# Reshaping a nanobody against molybdopterin synthase

A tryptophan stood out at this site, on a strand among histidines, prolines and a second tryptophan. The surface belonged to molybdopterin synthase catalytic subunit 1 from Nocardioides, and the binder was a nanobody. Every structure and every verdict on binding here came from computation, and none from experiment.

The target's sequence: MTHPAVRLVGLRETPLDVEEVLGSLDDDASGGLVLFVGRVRDHDGGKGVTGLDYSAHPTALDRLTAVCERVAEEHDVHGLAAVHRVGTLDIGDAAVVVATVSSHRGAAFEASRALIDTLKAEVPIWKHQRFGDGTEEWVGSP

The starting nanobody: EVQLVESGGGLVQAGGSLRLSCVASGITIEEYPLAWYRQPPGNERDWVATIFEGKTYYADSVKGRFTVSRDNAKNTLYLQMNSLEPEDTATYYCWDFFYKIWGQGTLVTVSS

The predicted pose of the binder on its target:
């Protein structure tokens, strides 16, 4: 069952399209829109990052959908959207794009914060980072 | 070279139990998400179970009957299969999410 405020949920193997996400919320023009774009950093833990891959567990899309529905139920939003990148990413690529729309900007900010925090805690999208010193790290959260 | 080698398959009667092993080399399994998949005859591979960072995940069709585990000292992934049904008949594969490597598979046949 899909909550009506959940307008777009997706995993993408190609570069994320911010305009696609914004467009999914065009019909909710009455209110503030909050956009969050998480990008691949060029450093992590004091080391230079030379490569990044995301892998999604087979249940990841279902779990991301469930997170979006729960945030929509718990927050005063007119619409929300979330897409996450999978596969090989370059430094500076968008890893995740989240957007929320509400009649009140405070509610939109609160919903966006909840959505990205809950996504990172509960959705099994895993990243593998390679560093300039030749070391590697596998992280169990996006 | 990363390799995954499954073993422990065989013929078992419905209601029986079997434990599959997947020995990894070239990686340290503790650091990687690993899964079991199965391919029933004439069908595509289906996800069965996954383990990573102390968390386990199961397909609905096996939940409560199968248990995935690992022995880090032996660099080995296990699948304990209980209450086996003829529908569990398949070749079982070990899968590494990072290197995207399959093992050669081990055949499980469940007779009625």
């Amino acid at each position: 069952m899909t909550h009506p405020a959940v307008r777009l949920v997706g995993l993408r193997e190609t570069p994320l399209d911010v305009e696609e996400v914004l467009g999914s919320l065009d019909d909710d023009a009455s209110g503030g829109l909050v956009l969050f774009v998480g990008r691949v950093r060029d450093h992590d833990g004091g080391k230079g990052v030379t490569g990044l891959d995301y892998s999604a567990h087979p249940t990841a899309l279902d779990r991301l959908t469930a997170v979006c529905e729960r945030v929509a139920e718990e927050h005063d939003v007119h619409g929300l959207a979330a897409v996450h990148r999978v596969g090989t990413l370059d430094i500076g690529d968008a890893a995740v794009v989240v957007a929320t729309v509400s009649s009140h900007r405070g509610a939109a900010f609160e919903a966006s914060r909840a959505l990205i925090d809950t996504l990172k805690a509960e959705v099994p999208i895993w990243k593998h980072q390679r560093f300039g010193d030749g070391t590697e790290e596998w992280v169990g959260s996006p | 070279e990363v390799q995954l080698v499954e073993s422990g398959g065989g013929l078992v009667q419905a209601g029986g139990s079997l434990r599959l092993s997947c020995v990894a080399s070239g990686i340290t399994i503790e650091e990687y998400p690993l899964a079991w998949y199965r391919q029933p005859p004439g069908n595509e591979r289906d996800w069965v179970a996954t383990i990573f960072e102390g968390k386990t995940y199961y397909a609905d069709s096996v939940k409560g009957r199968f248990t995935v585990s690992r022995d880090n000292a032996k660099n080995t992934l296990y699948l304990q299969m209980n209450s086996l049904e003829p529908e569990d008949t398949a070749t079982y594969y070990c899968w590494d999410f990072f290197y995207k490597i399959w093992g050669q598979g081990t055949l499980v046949t469940v007779s009625s």

Residues were numbered sequentially along each chain, without an antibody numbering scheme. That first tryptophan was the target's Trp126, initially covered by Pro33, Phe52 and Phe97 from the binder's three binding loops, CDR1, CDR2 and CDR3. Nearby, the binder's framework Trp47 lay against target His57, Pro58 and Thr59. Each design was built from the best so far, the baseline, and compared with it.

## Tyrosine 57 to serine, phenylalanine 97 to leucine

Changing tyrosine 57 to serine and phenylalanine 97 to leucine was predicted to weaken binding greatly. The binder's Tyr57 had touched target His57, Arg63 and Pro124. Its Phe97 had rested against target His57, Pro58 and Trp126, with a backbone hydrogen bond to Ser55. Without those two rings, no reliable arrangement emerged, and neither mutation could be blamed alone.

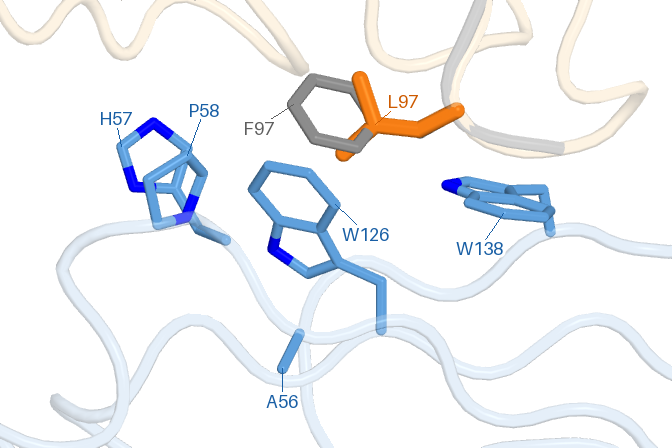
Phenylalanine 97 to leucine, overlaid on the earlier pose, with the old side chain gray, the new one orange, and target residues including His57, Pro58 and Trp126 blue. Dashes in these pictures mark polar contacts in a single prediction; some don't hold up in repeat predictions, and the text doesn't count them.

## Phenylalanine 98 to isoleucine

Mutating phenylalanine 98 to isoleucine came out ahead in the prediction and set a new baseline. In CDR3, the phenylalanine had contacted the target's His128 and Trp138. Isoleucine kept both, reached Trp126 and added a backbone hydrogen bond to His128.

Its neighbors joined in: binder Tyr99 met target His128 and hydrogen-bonded to Glu136, while binder Lys100 formed a salt bridge with target Asp53. The compact, branched side chain may have let CDR3 settle against the strands, outweighing some lost CDR2 contacts.

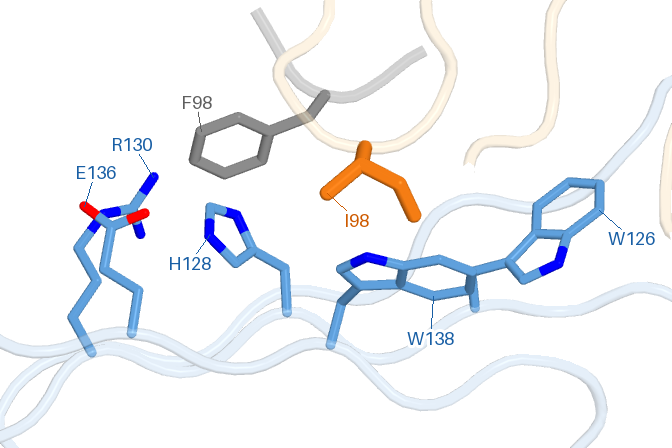
Phenylalanine 98 to isoleucine, beside target Trp126, His128, Glu136 and Trp138.

## Threonine 50 to serine, phenylalanine 97 to proline

The design combining threonine 50 to serine with phenylalanine 97 to proline badly underperformed in silico. Both original residues had touched target His57, the threonine also hydrogen-bonding to it, and the variant could not be placed with confidence. Proline removes the aromatic ring and constrains the backbone, a plausible cause that this pairing could not isolate.

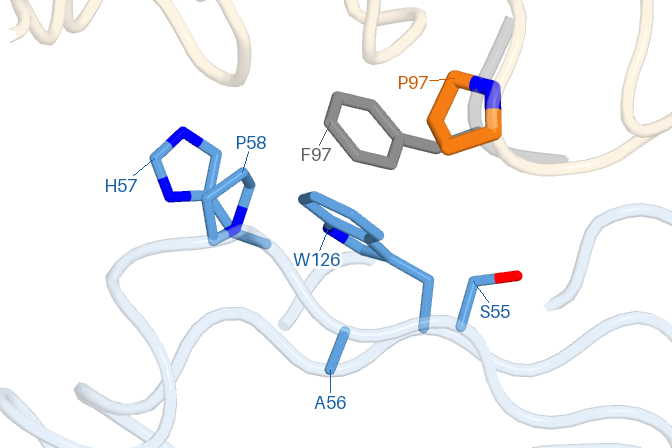
Phenylalanine 97 to proline, with target Ser55, His57, Pro58 and Trp126.

## Proline 33 to methionine

With proline 33 to methionine, predicted affinity fell steeply. The binder's proline had nestled against both target tryptophans, Trp126 and Trp138, and the mutant found no dependable fit. A small, rigid ring stacks well on aromatic faces, which a long, flexible side chain probably could not imitate here.

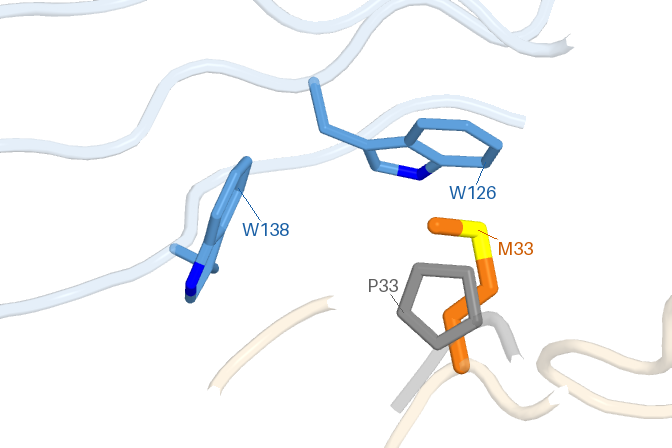
Proline 33 to methionine, next to target Trp126 and Trp138.

## Phenylalanine 97 to valine

The mutation of phenylalanine 97 to valine was predicted to destabilize the complex severely. No convincing bound structure remained. Valine is hydrophobic too, but was presumably too short to span the target's His57, Pro58 and Trp126 as the ring had.

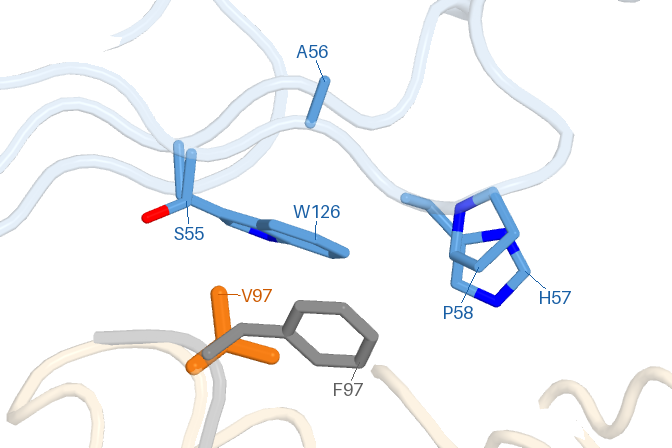
Phenylalanine 97 to valine, superimposed on the earlier pose near target His57, Pro58 and Trp126.

## Leucine 34 to methionine

Switching leucine 34 to methionine came out behind in the prediction. Neither residue at this CDR1 position made steady contact with the target. The backbone hydrogen bond from binder Ile98 to target His128 disappeared, suggesting an indirect effect, but the contacts offered no clear explanation.

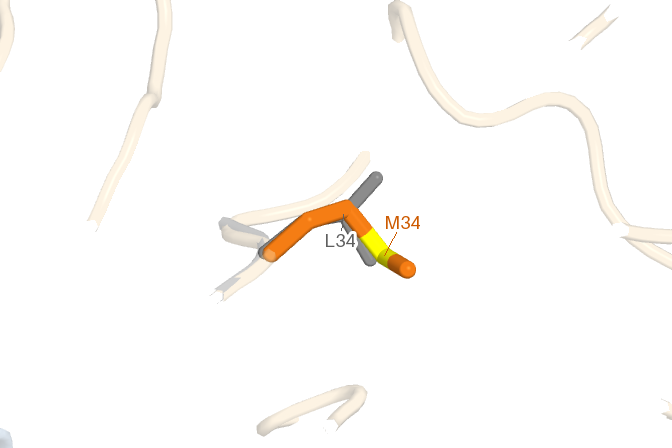
Leucine 34 to methionine, with no target residue close enough to draw.

## Phenylalanine 97 to leucine

On its own, phenylalanine 97 to leucine underperformed in silico by a wide margin. The binder's position again became uncertain, even with its Tyr57 intact. Leucine is larger than valine, so the target patch of His57, Pro58 and Trp126 seemed to need a broad, flat ring beyond mere hydrophobic bulk.

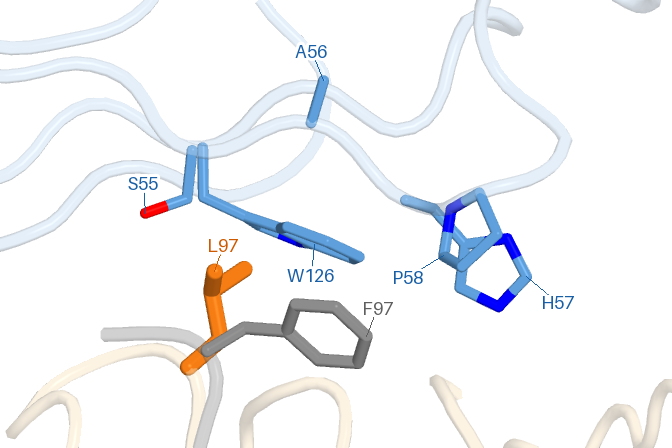
Phenylalanine 97 to leucine, laid over the earlier pose by target Ser55, His57, Pro58 and Trp126.

## Proline 33 to tyrosine, lysine 100 to tyrosine

When proline 33 to tyrosine was paired with lysine 100 to tyrosine, predicted affinity fell sharply. There was no trustworthy complex to inspect. The first tyrosine may have crowded the target's tryptophans, while the second lacked the charge that had paired with target Asp53. Either or both could have been responsible.

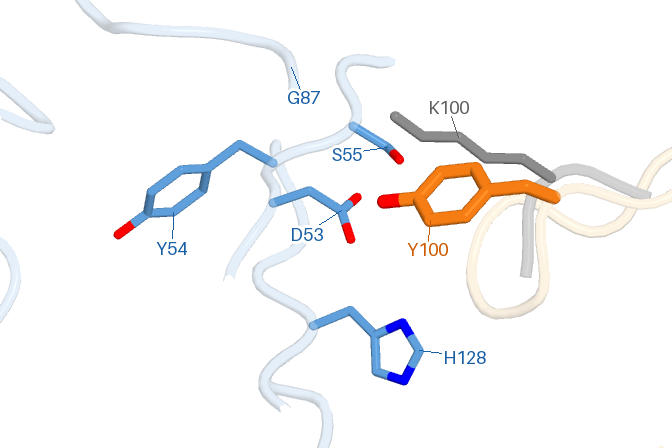
Lysine 100 to tyrosine, overlaid on the earlier pose near target Asp53, Tyr54 and Ser55.

## Isoleucine 98 to tyrosine

Changing isoleucine 98 to tyrosine was predicted to weaken binding. Like the original phenylalanine, tyrosine touched target His128 and Trp138 but missed Trp126. Hydrogen bonds from binder Phe97 to target Ser55 and from binder Tyr99 to target Glu136 vanished. CDR2 gained contacts at target Val139 and Gly140, apparently too little to compensate.

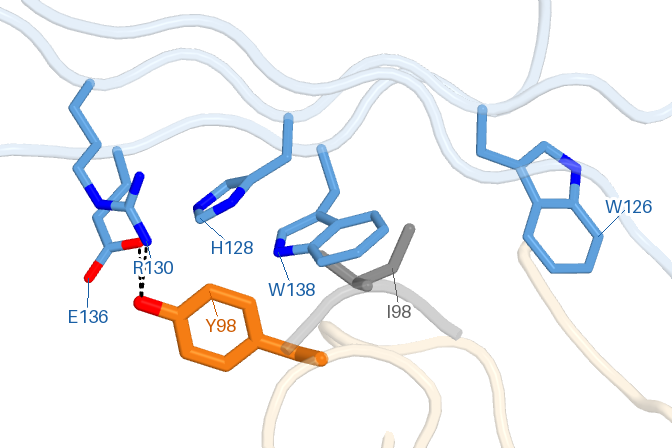
Isoleucine 98 to tyrosine, among target Trp126, His128, Glu136 and Trp138.

## Isoleucine 98 to asparagine

The design carrying isoleucine 98 to asparagine came out behind in the prediction. Asparagine touched and hydrogen-bonded to target Trp138 but let go of Trp126 and His128. The binder shifted, again gaining contacts at target Val139 and Gly140, while its Phe97 lost hold of target Ser55 and His57. A polar bond seemed a poor trade for the hydrophobic fit.

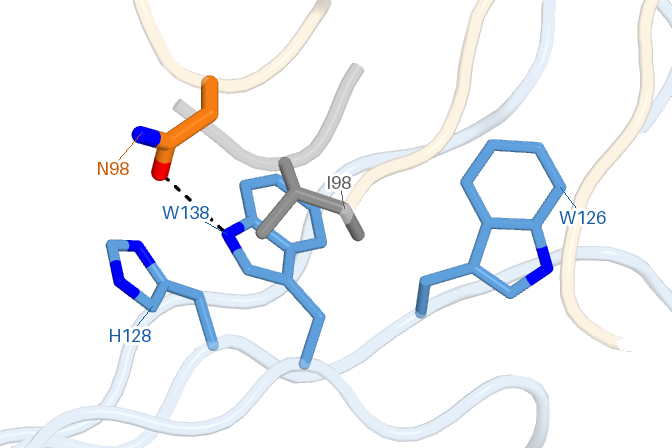
Isoleucine 98 to asparagine, with target Trp126, His128 and Trp138.

## Tyrosine 32 to arginine, tyrosine 57 to threonine

Together, tyrosine 32 to arginine and tyrosine 57 to threonine outperformed the baseline in silico, and both were kept. In CDR1, arginine lay against target Trp138, as tyrosine had. In CDR2, tyrosine had only grazed target His57 and Arg63, and threonine merely brushed His57.

Arginine's positive charge can interact favorably with a tryptophan ring, but neither mutation was isolated, and the contacts did not explain the gain. Binder Ile98 even lost its backbone hydrogen bond to target His128.

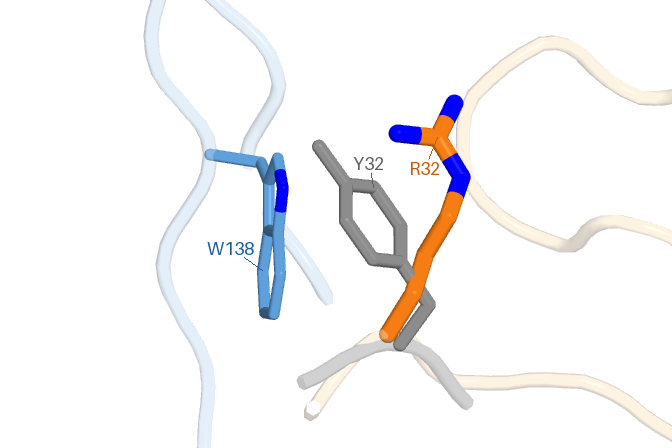
Tyrosine 32 to arginine, beside target Trp138.

## Threonine 50 to serine

With threonine 50 to serine alone, predicted affinity rose, and this design became the baseline. Serine preserved both the contact and the hydrogen bond with target His57. Binder Phe52 left target Trp138 and met His57 and Pro124, perhaps using room freed by the missing methyl group. The gain came despite binder Lys55 approaching the similarly charged target Arg63. It also pointed to proline as the likely problem in the earlier pairing.

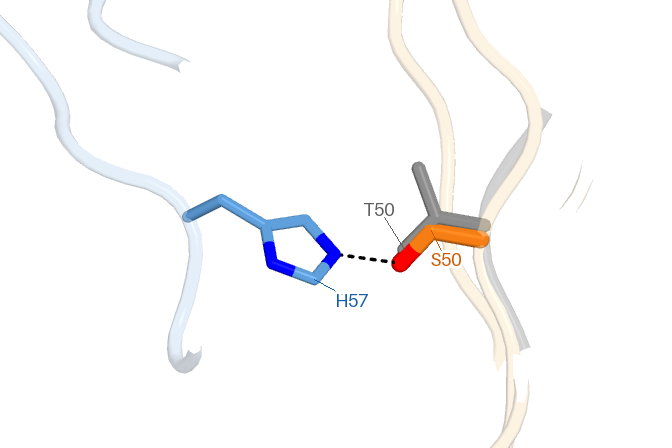
Threonine 50 to serine, next to target His57.

## Phenylalanine 52 to lysine, isoleucine 98 to alanine

Combining phenylalanine 52 to lysine with isoleucine 98 to alanine was predicted to destabilize the complex greatly. Both original side chains had covered target Trp126, and without them no credible binding geometry appeared. Lysine may also have brought unwelcome positive charge toward target Arg63, though its share of the loss was unknown.

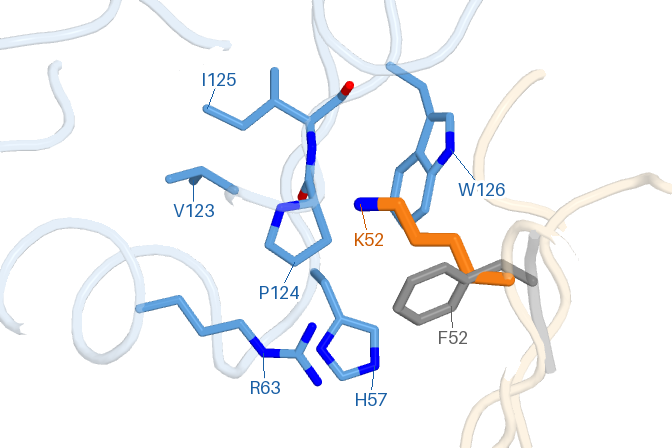
Phenylalanine 52 to lysine, superimposed on the earlier pose near target His57, Arg63, Pro124 and Trp126.

## Lysine 100 to alanine

Trimming lysine 100 to alanine underperformed in silico. The binder's lysine had formed a salt bridge with target Asp53, hydrogen-bonded to the backbone of Tyr54 and leaned on Ser55. Alanine made no lasting contact, presumably lacking both the reach and the charge.

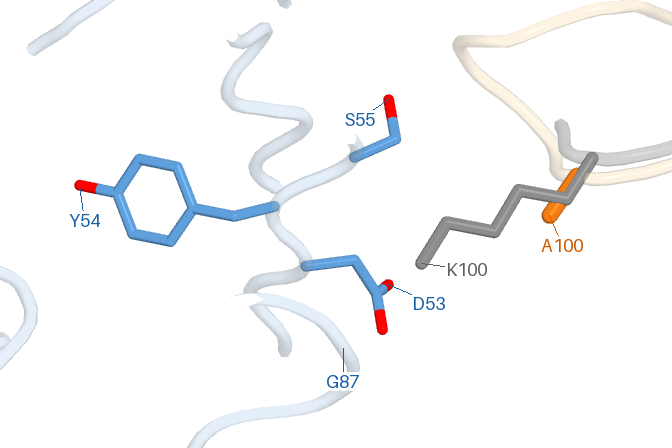
Lysine 100 to alanine, with target Asp53, Tyr54 and Ser55.

## Isoleucine 98 to alanine

By itself, isoleucine 98 to alanine came out far behind in the prediction. Alanine touched target His128 and restored the backbone hydrogen bond there, but reached neither tryptophan. Binder Phe52 also slipped off target His57 and Pro124. Filling the space beside the tryptophans appeared to matter more than that bond.

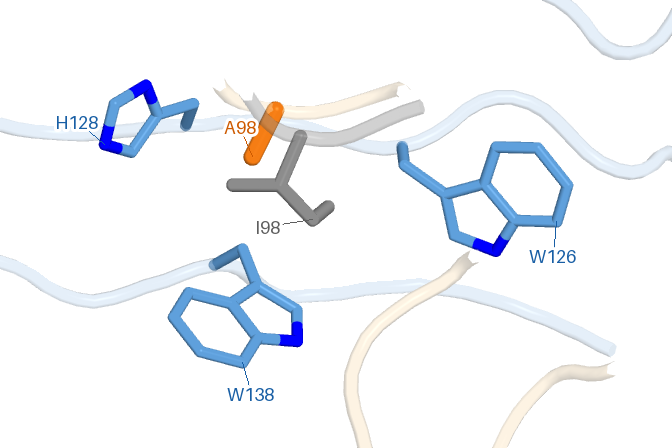
Isoleucine 98 to alanine, among target Trp126, His128 and Trp138.

## What the target favored

The best design carried tyrosine 32 to arginine, threonine 50 to serine, tyrosine 57 to threonine and phenylalanine 98 to isoleucine. It came out far ahead of the start in the prediction, with a confidently modelled interface.

Its sequence: EVQLVESGGGLVQAGGSLRLSCVASGITIEERPLAWYRQPPGNERDWVASIFEGKTTYADSVKGRFTVSRDNAKNTLYLQMNSLEPEDTATYYCWDFIYKIWGQGTLVTVSS

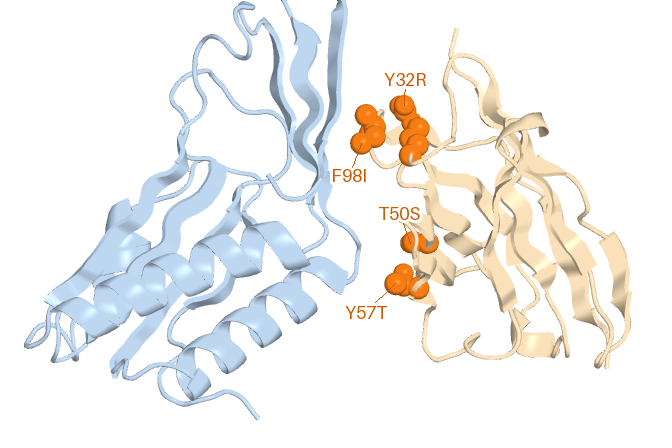
The whole final complex, with the target pale blue, the binder pale orange and the side chains that differ from the start as orange spheres.

The predictions favored a binder that covered the target's rings with closely matched shapes. That meant a compact proline at binder position 33, an aromatic ring at 97, and isoleucine at 98, the only residue tried there that touched target Trp126, His128 and Trp138 together. Around target His57, they favored a small hydroxyl side chain at binder position 50, accompanied by aromatic Trp47 and Phe52.

Polar contacts completed the interface, with a long, positive side chain at binder position 100 for target Asp53, and binder Tyr99 bonding to target Glu136. The binder's Arg32 and Thr57 were supported only as a pair. The changes to avoid, by these predictions, were enlarging position 33, putting methionine at 34, removing the ring at 97, making 98 aromatic, polar or tiny, and cutting back the lysine at 100.